Biochemist: The target is a DNA-binding NarL/FixJ family response regulator from Armatimonas, possibly a single domain of it: MSTQPNRITTSCPLTPALKNLLETAVLLRTTNNKILADYLCVSEETVKSGFRRIGQQIQTHSRSETLLHALLQGWVVPPFEFRS

The starting nanobody, numbered sequentially along its chain, is: EVQLVESGGGLVQPGGSLRLSCAASGRTISKYDLAWYRQAPGKGRELVAGIVSSGTALYADSVKGRFTISRDNAKNTLYLQMNSLRPEDTAVYYCAAIRWPTDDDDDTFGKSFIYWGQGTLVTVSS

Predicted complex (target, then binder):
Amino acid sequence: MSTQPNRITTSCPLTPALKNLLETAVLLRTTNNKILADYLCVSEETVKSGFRRIGQQIQTHSRSETLLHALLQGWVVPPFEFRS
Amino acid sequence: EVQLVESGGGLVQPGGSLRLSCAASGRTISKYDLAWYRQAPGKGRELVAGIVSSGTALYADSVKGRFTISRDNAKNTLYLQMNSLRPEDTAVYYCAAIRWPTDDDDDTFGKSFIYWGQGTLVTVSS
Repeated sequence: MSTQPNRITTSCPLTPALKNLLETAVLLRTTNNKILADYLCVSEETVKSGFRRIGQQIQTHSRSETLLHALLQGWVVPPFEFRS
Repeated sequence: EVQLVESGGGLVQPGGSLRLSCAASGRTISKYDLAWYRQAPGKGRELVAGIVSSGTALYADSVKGRFTISRDNAKNTLYLQMNSLRPEDTAVYYCAAIRWPTDDDDDTFGKSFIYWGQGTLVTVSS
């Protein structure tokens, strides 16, 4: 059974809050719950839930895979030093 | 620290193939996510393909089915096999080693989580 593949090339399907979580992880260079929660002024449970929801939505199985996927799709832009 | 050195770039005709290599030194790459980025003249650097430390490979839509990323942890080397090359694949290709700290890591702000190679030029032209 074949189906025509669908590609998401530029638009981000994540809510602004979930996208901001990924942007913050890239900015702070970490997926540590406490560090992200402190920066975002949310609970650690909110950070954990955020990553779980993203993984379920884009079918990834780790925060590392989630971040690589987001970078690949252009939903987040790495810090300036990626160009060093 | 991790140092990365790319090789294998060159001039190739459309439809041709190249295999890029990225030799790592300083640390083993087994715990890193690895990636190939490219930068065409006048454009920003874009992610082409990545392979997480657990082995899952991911690709930009523009290269799916044509490029294959792989890693050889024993040789501390990352590869990119590029087939069916097109003029729009012309770019400087950079390898990157990426580490994403978690709650269980003893990691801090300010440590580089991405190491870059110097780049290797791929030109696809008839």

Structural biologist: All the structures and mutation effects here come from computational prediction, not from measurement.

Biochemist: What does L58E, in the binder's CDR2, do?

Structural biologist: It outperforms the starting sequence in silico and becomes the working design. Leucine rests against the target's helical residues L68, H69 and L72. Glutamate keeps those contacts and adds a hydrogen bond to H69, while binder T56 gains one to target E65. The site seems to suit a side chain with a stem for packing and a polar tip for the histidine.

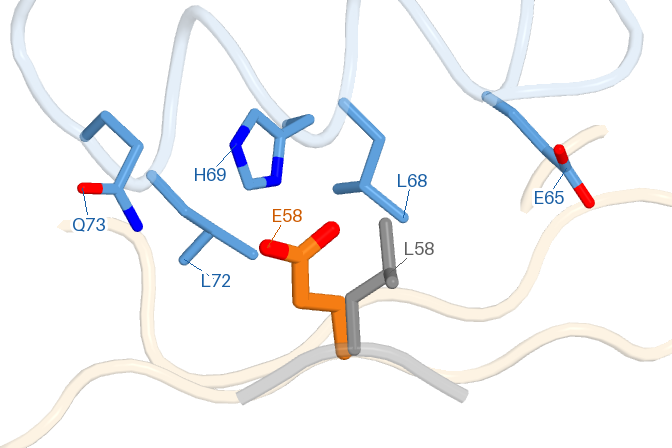
L58E is shown with the old side chain gray, the new one orange, and target residues including L68, H69 and L72 blue. Throughout, dashed lines are the polar contacts of just the one model drawn; the text counts only contacts that most of the models share.

Biochemist: And V52T, in the same loop?

Structural biologist: Predicted binding is much weaker, so valine stays. It touches target S64, E65 and L68, whereas threonine keeps only E65, and binder T56 loses its hydrogen bond. The two side chains are similar in shape, which suggests that a hydroxyl is a poor substitute for a methyl here.

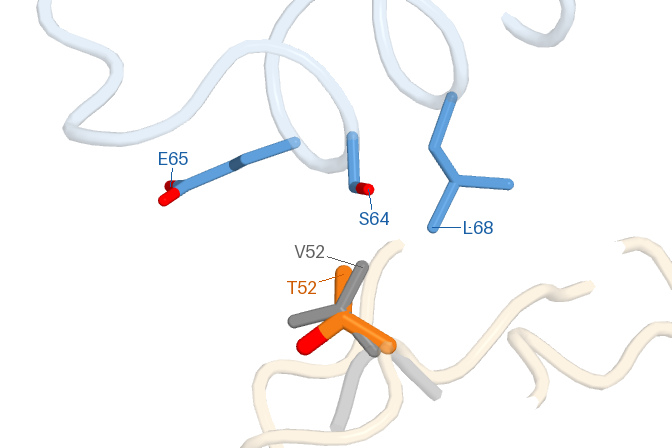
V52T is shown with target S64, E65 and L68.

Biochemist: How does P101Y, in CDR3, fare?

Structural biologist: It underperforms badly in silico. Like proline, tyrosine lies against target T30, with its backbone bonded to T30 and T31, so the local contacts don't explain the drop. Elsewhere, packing is lost between binder D103 and target N33, and between binder E58 and target L68.

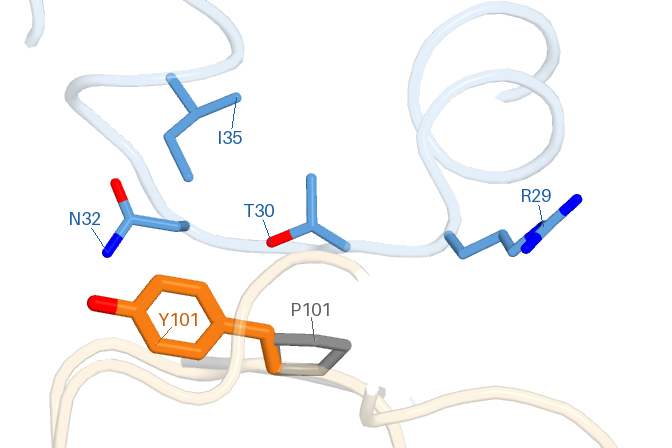
P101Y is shown with target R29, T30, N32 and I35.

Biochemist: What about Y59L, in CDR2?

Structural biologist: Predicted binding is stronger, and Y59L joins L58E in the working design. Both side chains only graze target L72, so the benefit is probably indirect. New contacts appear between binder Y37 and target P78, and between binder I114 and target P79.

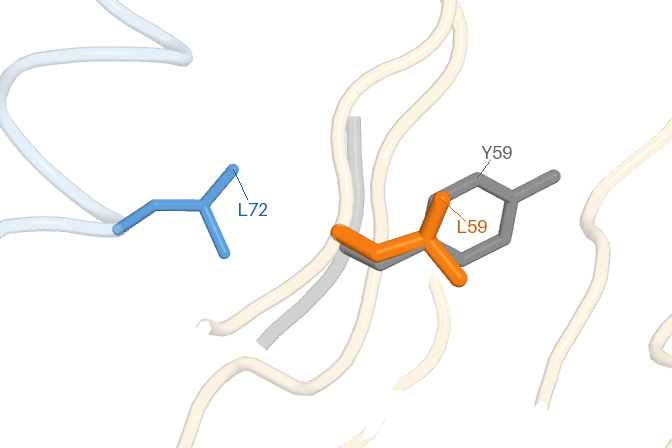
Y59L is shown with target L72.

Biochemist: What happens with D33H, in CDR1?

Structural biologist: This design underperforms by a wide margin in silico. Histidine keeps aspartate's hydrogen bond to target S64 and adds packing there, but binder Y37, I114 and W116 lose their respective contacts with target P78, P79 and F82. The bond alone is evidently not enough; aspartate's size or charge may also matter.

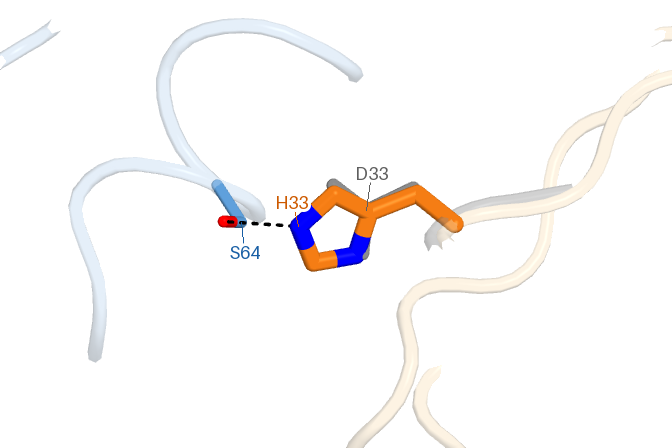
D33H is shown with target S64.

Biochemist: And S112I, in CDR3?

Structural biologist: Predicted binding is far weaker. Serine hydrogen-bonds to the backbone of target R29, which an isoleucine side chain cannot do. The mutant can't be placed reliably on the target, so blaming the lost hydroxyl or the added bulk remains a guess.

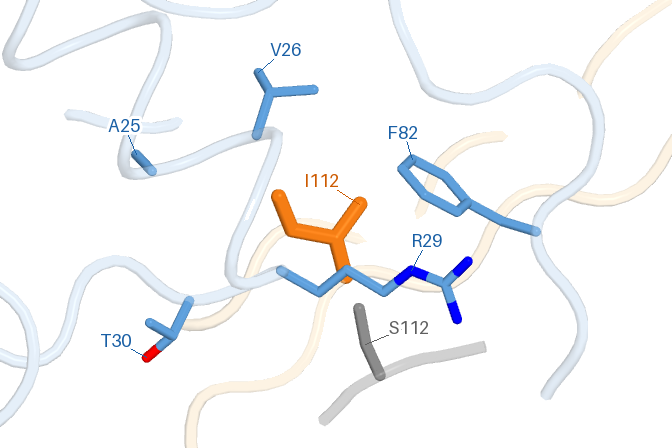
S112I is shown with target residues including V26, R29 and T30.

Biochemist: What comes of W100L, also in CDR3?

Structural biologist: It greatly underperforms the working design in silico. Tryptophan spans target V26, R29 and L67, while leucine scarcely reaches R29 and L67. The binder shifts, and its P101 loses backbone-to-backbone bonds with target T31 and N32. The broad ring probably both fills this site and positions the loop.

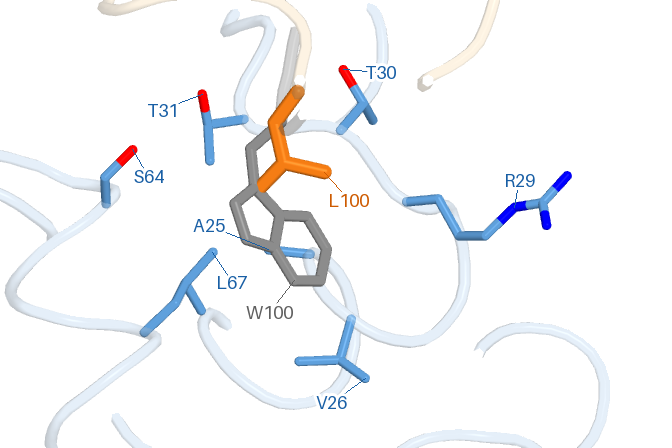
W100L is shown with target residues including V26, R29 and L67.

Biochemist: How about D33M in CDR1 together with E58N in CDR2?

Structural biologist: The pair makes predicted binding much weaker. Methionine trades the hydrogen bond to target S64 for contact with L68. Asparagine, shorter than glutamate, still touches target L68 and L72 but loses H69. Binder T56 and P101 also lose hydrogen bonds. Either mutation could be responsible, or both.

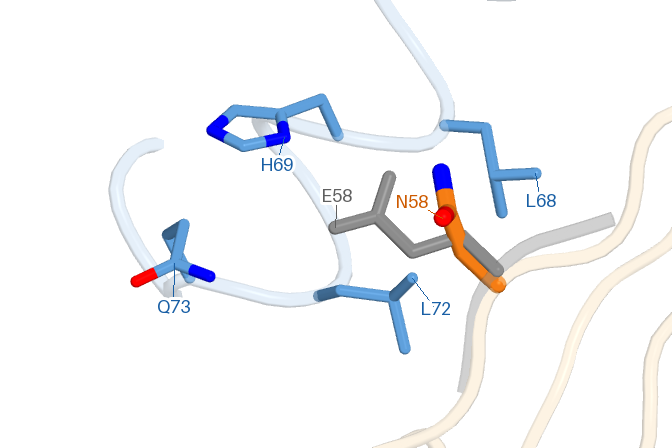
E58N is shown with target L68, H69, L72 and Q73.

Biochemist: What does D33S do on its own?

Structural biologist: It underperforms in silico, so aspartate stays. Serine only brushes target S64 and is perhaps too short to keep the hydrogen bond. The binder's contacts with target P78 and P79 also disappear.

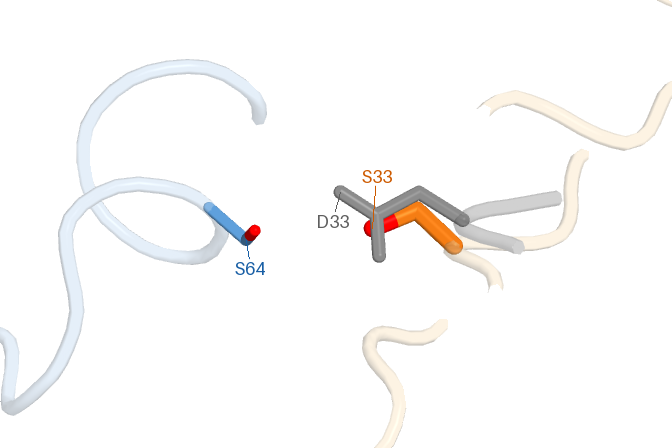
D33S is shown with target S64.

Biochemist: And P101I, in CDR3?

Structural biologist: Predicted binding is about unchanged, and the working design keeps proline. Isoleucine preserves the contact with target T30 and the backbone pairing with T31 and N32. It extends that pairing to R29, plausibly through the amide hydrogen that proline lacks. Meanwhile, binder Y37 loses target P78, which may offset any gain.

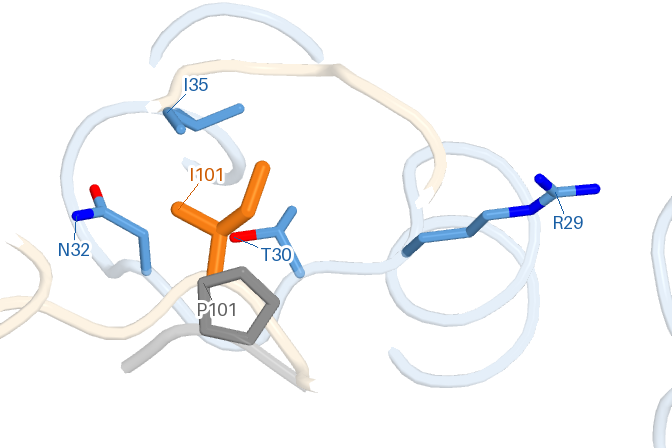
P101I is shown with target R29, T30, N32 and I35.

Biochemist: What about combining W100F and S112T in that loop?

Structural biologist: In silico, the combination underperforms severely. Phenylalanine holds on to target L67 but loses tryptophan's contacts with V26 and R29. Threonine, despite its hydroxyl, doesn't reproduce serine's bond to the target's R29 backbone. Both mutations look conservative, yet both loosen contact with R29, and this design can't separate their costs.

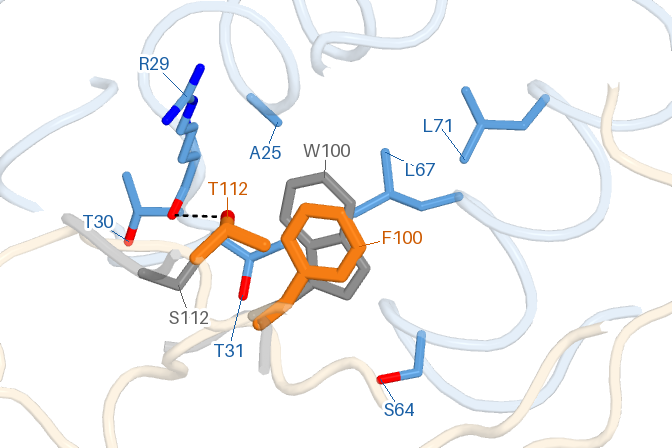
W100F and S112T are shown with target residues including R29, T30 and L67.

Biochemist: And E58I in CDR2 with D103H in CDR3?

Structural biologist: Predicted binding is far weaker. Isoleucine still meets target L68, H69 and L72, but cannot hydrogen-bond to H69. At binder position 103, aspartate bonds to both the side chain and backbone of target N33, whereas histidine merely skims N32. Lost polar contacts are a likely cause, though neither mutation is isolated.

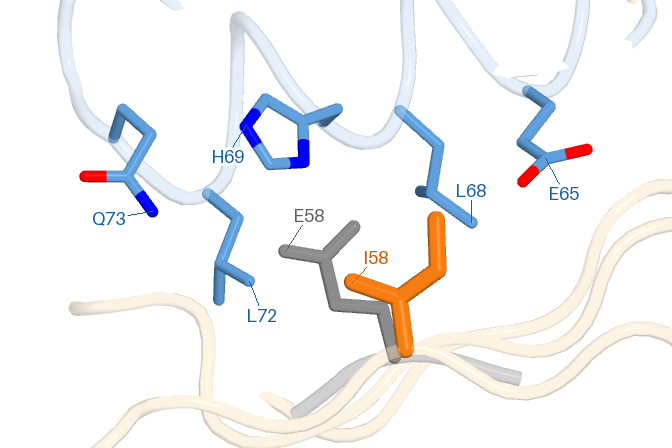
E58I is shown with target residues including L68, H69 and L72.

Biochemist: How does I114Y, in CDR3, compare?

Structural biologist: It performs about the same in silico and isn't carried forward. Isoleucine sits against target P79, while tyrosine makes only glancing contact with R29, P78 and R83. That suggests this particular P79 contact is dispensable.

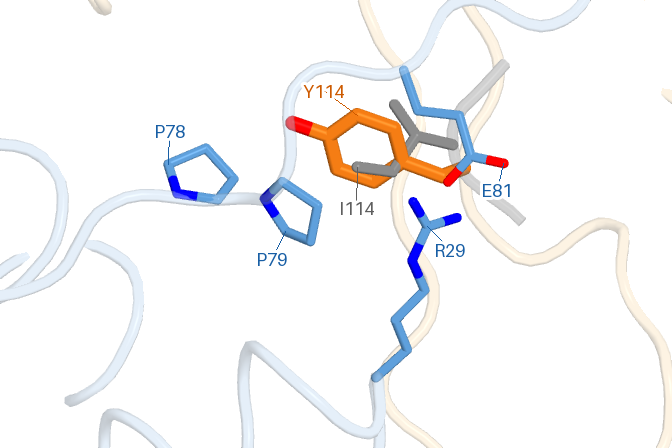
I114Y is shown with target R29, P78, P79 and E81.

Biochemist: What does I51P do in CDR2?

Structural biologist: It leaves predicted binding much weaker. Isoleucine has only marginal contact with target L68, and the mutant has no dependable modelled position, so contacts can't explain this. Proline might distort the strand leading into CDR2.

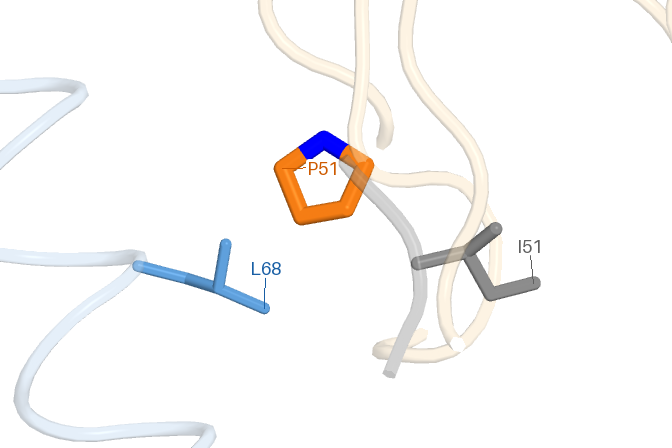
I51P is shown with target L68.

Biochemist: What about P101Q with I114V, both in CDR3?

Structural biologist: Together they outperform in silico, and both enter the working design. Glutamine keeps proline's contact with target T30 and extends the backbone pairing from T31 and N32 to R29. The binder shifts, and V114 lies against target E81 and F82, whereas isoleucine met P79. Binder Y37 and I98 also gather around F82, although Y37 leaves target P78 and binder V52 leaves target L68. Covering that aromatic ring may be the advantage, but neither mutation can take the credit alone.

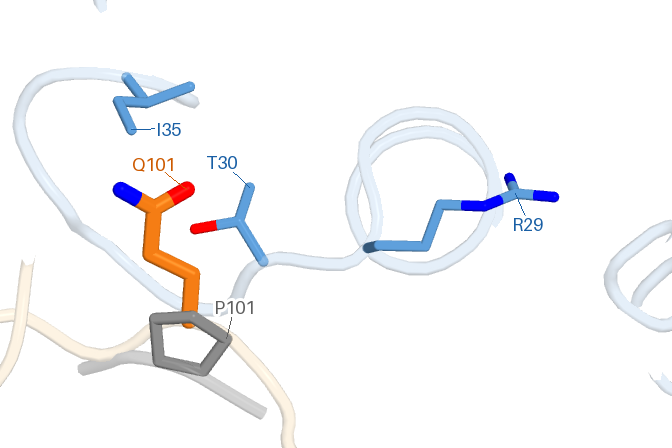
P101Q is shown with target R29, T30 and I35.

Biochemist: From there, what does Q101D do?

Structural biologist: Predicted binding is weaker, so glutamine stays. Aspartate adds a side-chain hydrogen bond to target T30 but loses the backbone pairing with R29. Binder T102 loses its bond to target N32, and binder Y37 and I98 leave target F82. The new bond apparently doesn't make up for these losses.

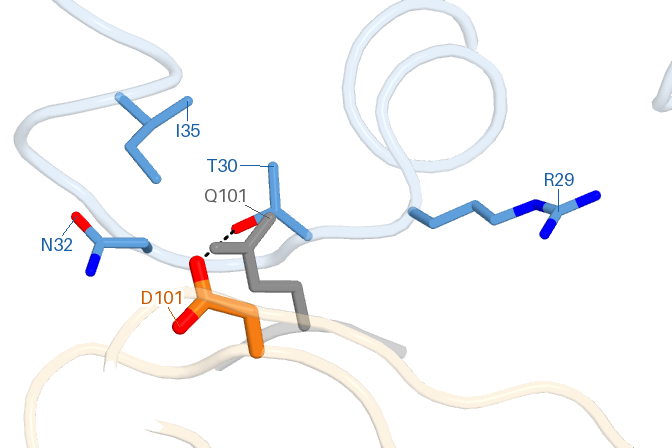
Q101D is shown with target R29, T30, N32 and I35.

Biochemist: And D33S on this working design?

Structural biologist: Here it underperforms heavily in silico. Serine again fails to keep aspartate's bond to target S64. Binder I98 and F113 also lose target F82, and F113 loses P79, hinting that the CDR1 contact helps seat other parts of the interface.

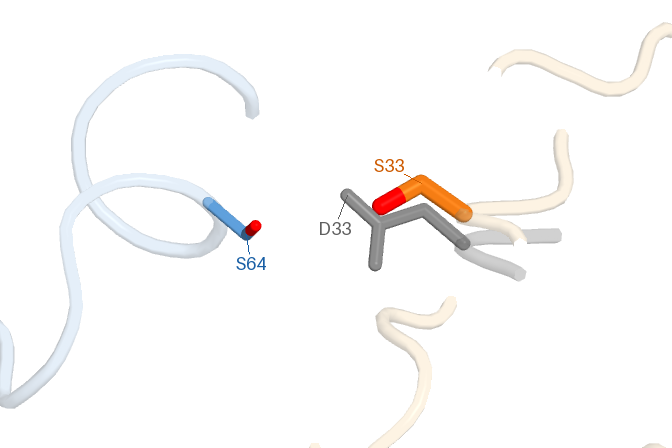
D33S is shown with target S64.

Biochemist: How does E58Y, in CDR2, fare?

Structural biologist: Much weaker predicted binding is the result. Tyrosine still touches target H69 and L72 and reaches T60 and E65, but it hydrogen-bonds to E65 instead of H69. The binder moves, taking its Y37 and I98 off target F82. The larger ring seems to gain local contact at the expense of the overall fit.

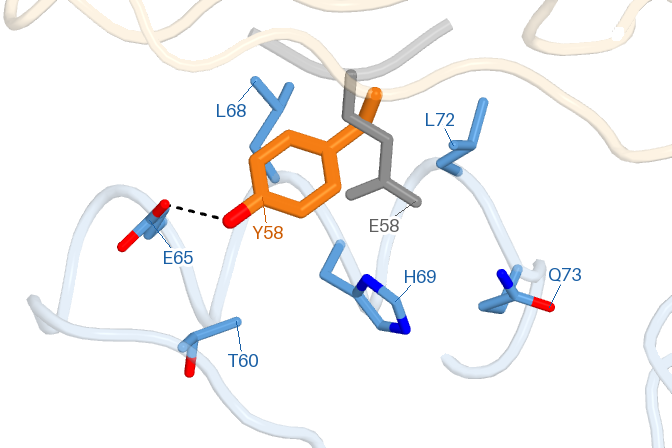
E58Y is shown with target residues including T60, E65, H69 and L72.

Biochemist: What about W100F by itself, in CDR3?

Structural biologist: It underperforms sharply in silico. Phenylalanine keeps target R29 and L67 and picks up T30 and T31, but loses V26. The binder settles differently, and its T102 and D103 lose hydrogen bonds to target N32. An aromatic ring alone seems insufficient without tryptophan's reach.

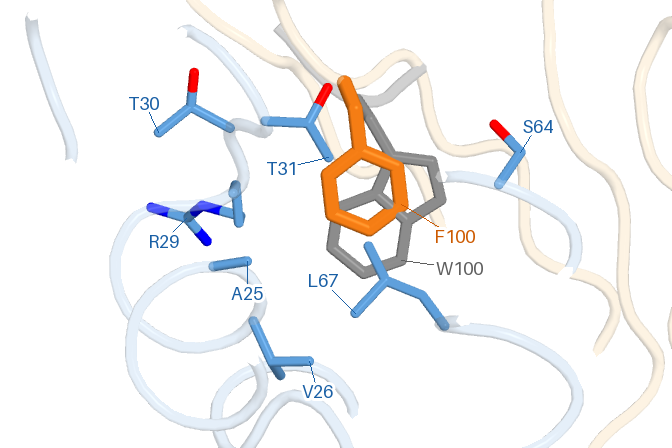
W100F is shown with target residues including V26, R29, T30, T31 and L67.

Biochemist: Which design is best overall?

Structural biologist: The one carrying L58E, Y59L, P101Q and I114V. Its predicted binding is far stronger than the starting nanobody's, and its interface is modelled with confidence. Its sequence is: EVQLVESGGGLVQPGGSLRLSCAASGRTISKYDLAWYRQAPGKGRELVAGIVSSGTAELADSVKGRFTISRDNAKNTLYLQMNSLRPEDTAVYYCAAIRWQTDDDDDTFGKSFVYWGQGTLVTVSS

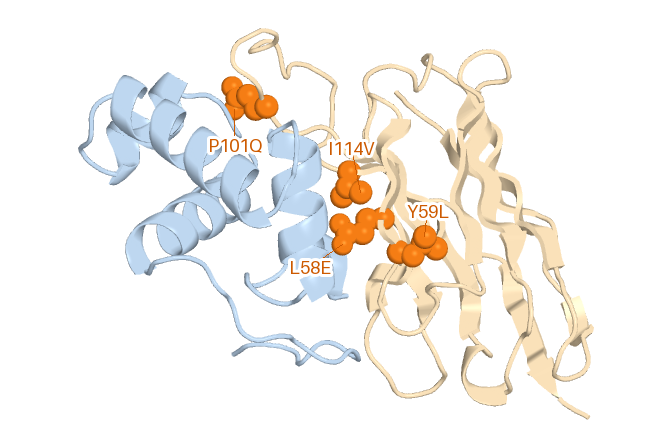
The final complex is shown with the target pale blue, the binder pale orange, and side chains that differ from the start as orange spheres.

Biochemist: So what does this target want from a binder?

Structural biologist: Along the target helix from S64 to L72, the predictions favor well-placed polar groups amid nonpolar packing: binder D33 bonded to S64, binder E58 bonded to H69, and valine at 52. In CDR3, they favor tryptophan at 100 to span target V26, R29 and L67.

Binder position 101 grips the target's R29 to N32 loop mainly through its backbone. Glutamine, proline and isoleucine are all accommodated, while aspartate and especially tyrosine are disfavored. Serine at 112 looks worth keeping, as does aspartate at 103 for target N32 and N33, though 103 changes only in a double mutant. The best design also surrounds target F82 with hydrophobic side chains from binder Y37, I98, F113, V114 and W116.

The predictions argue against shrinking the binder's W100, putting a hydroxyl at 52 or proline at 51, enlarging 112, or giving up the carboxylates at 33 and 58, even for extra local contact.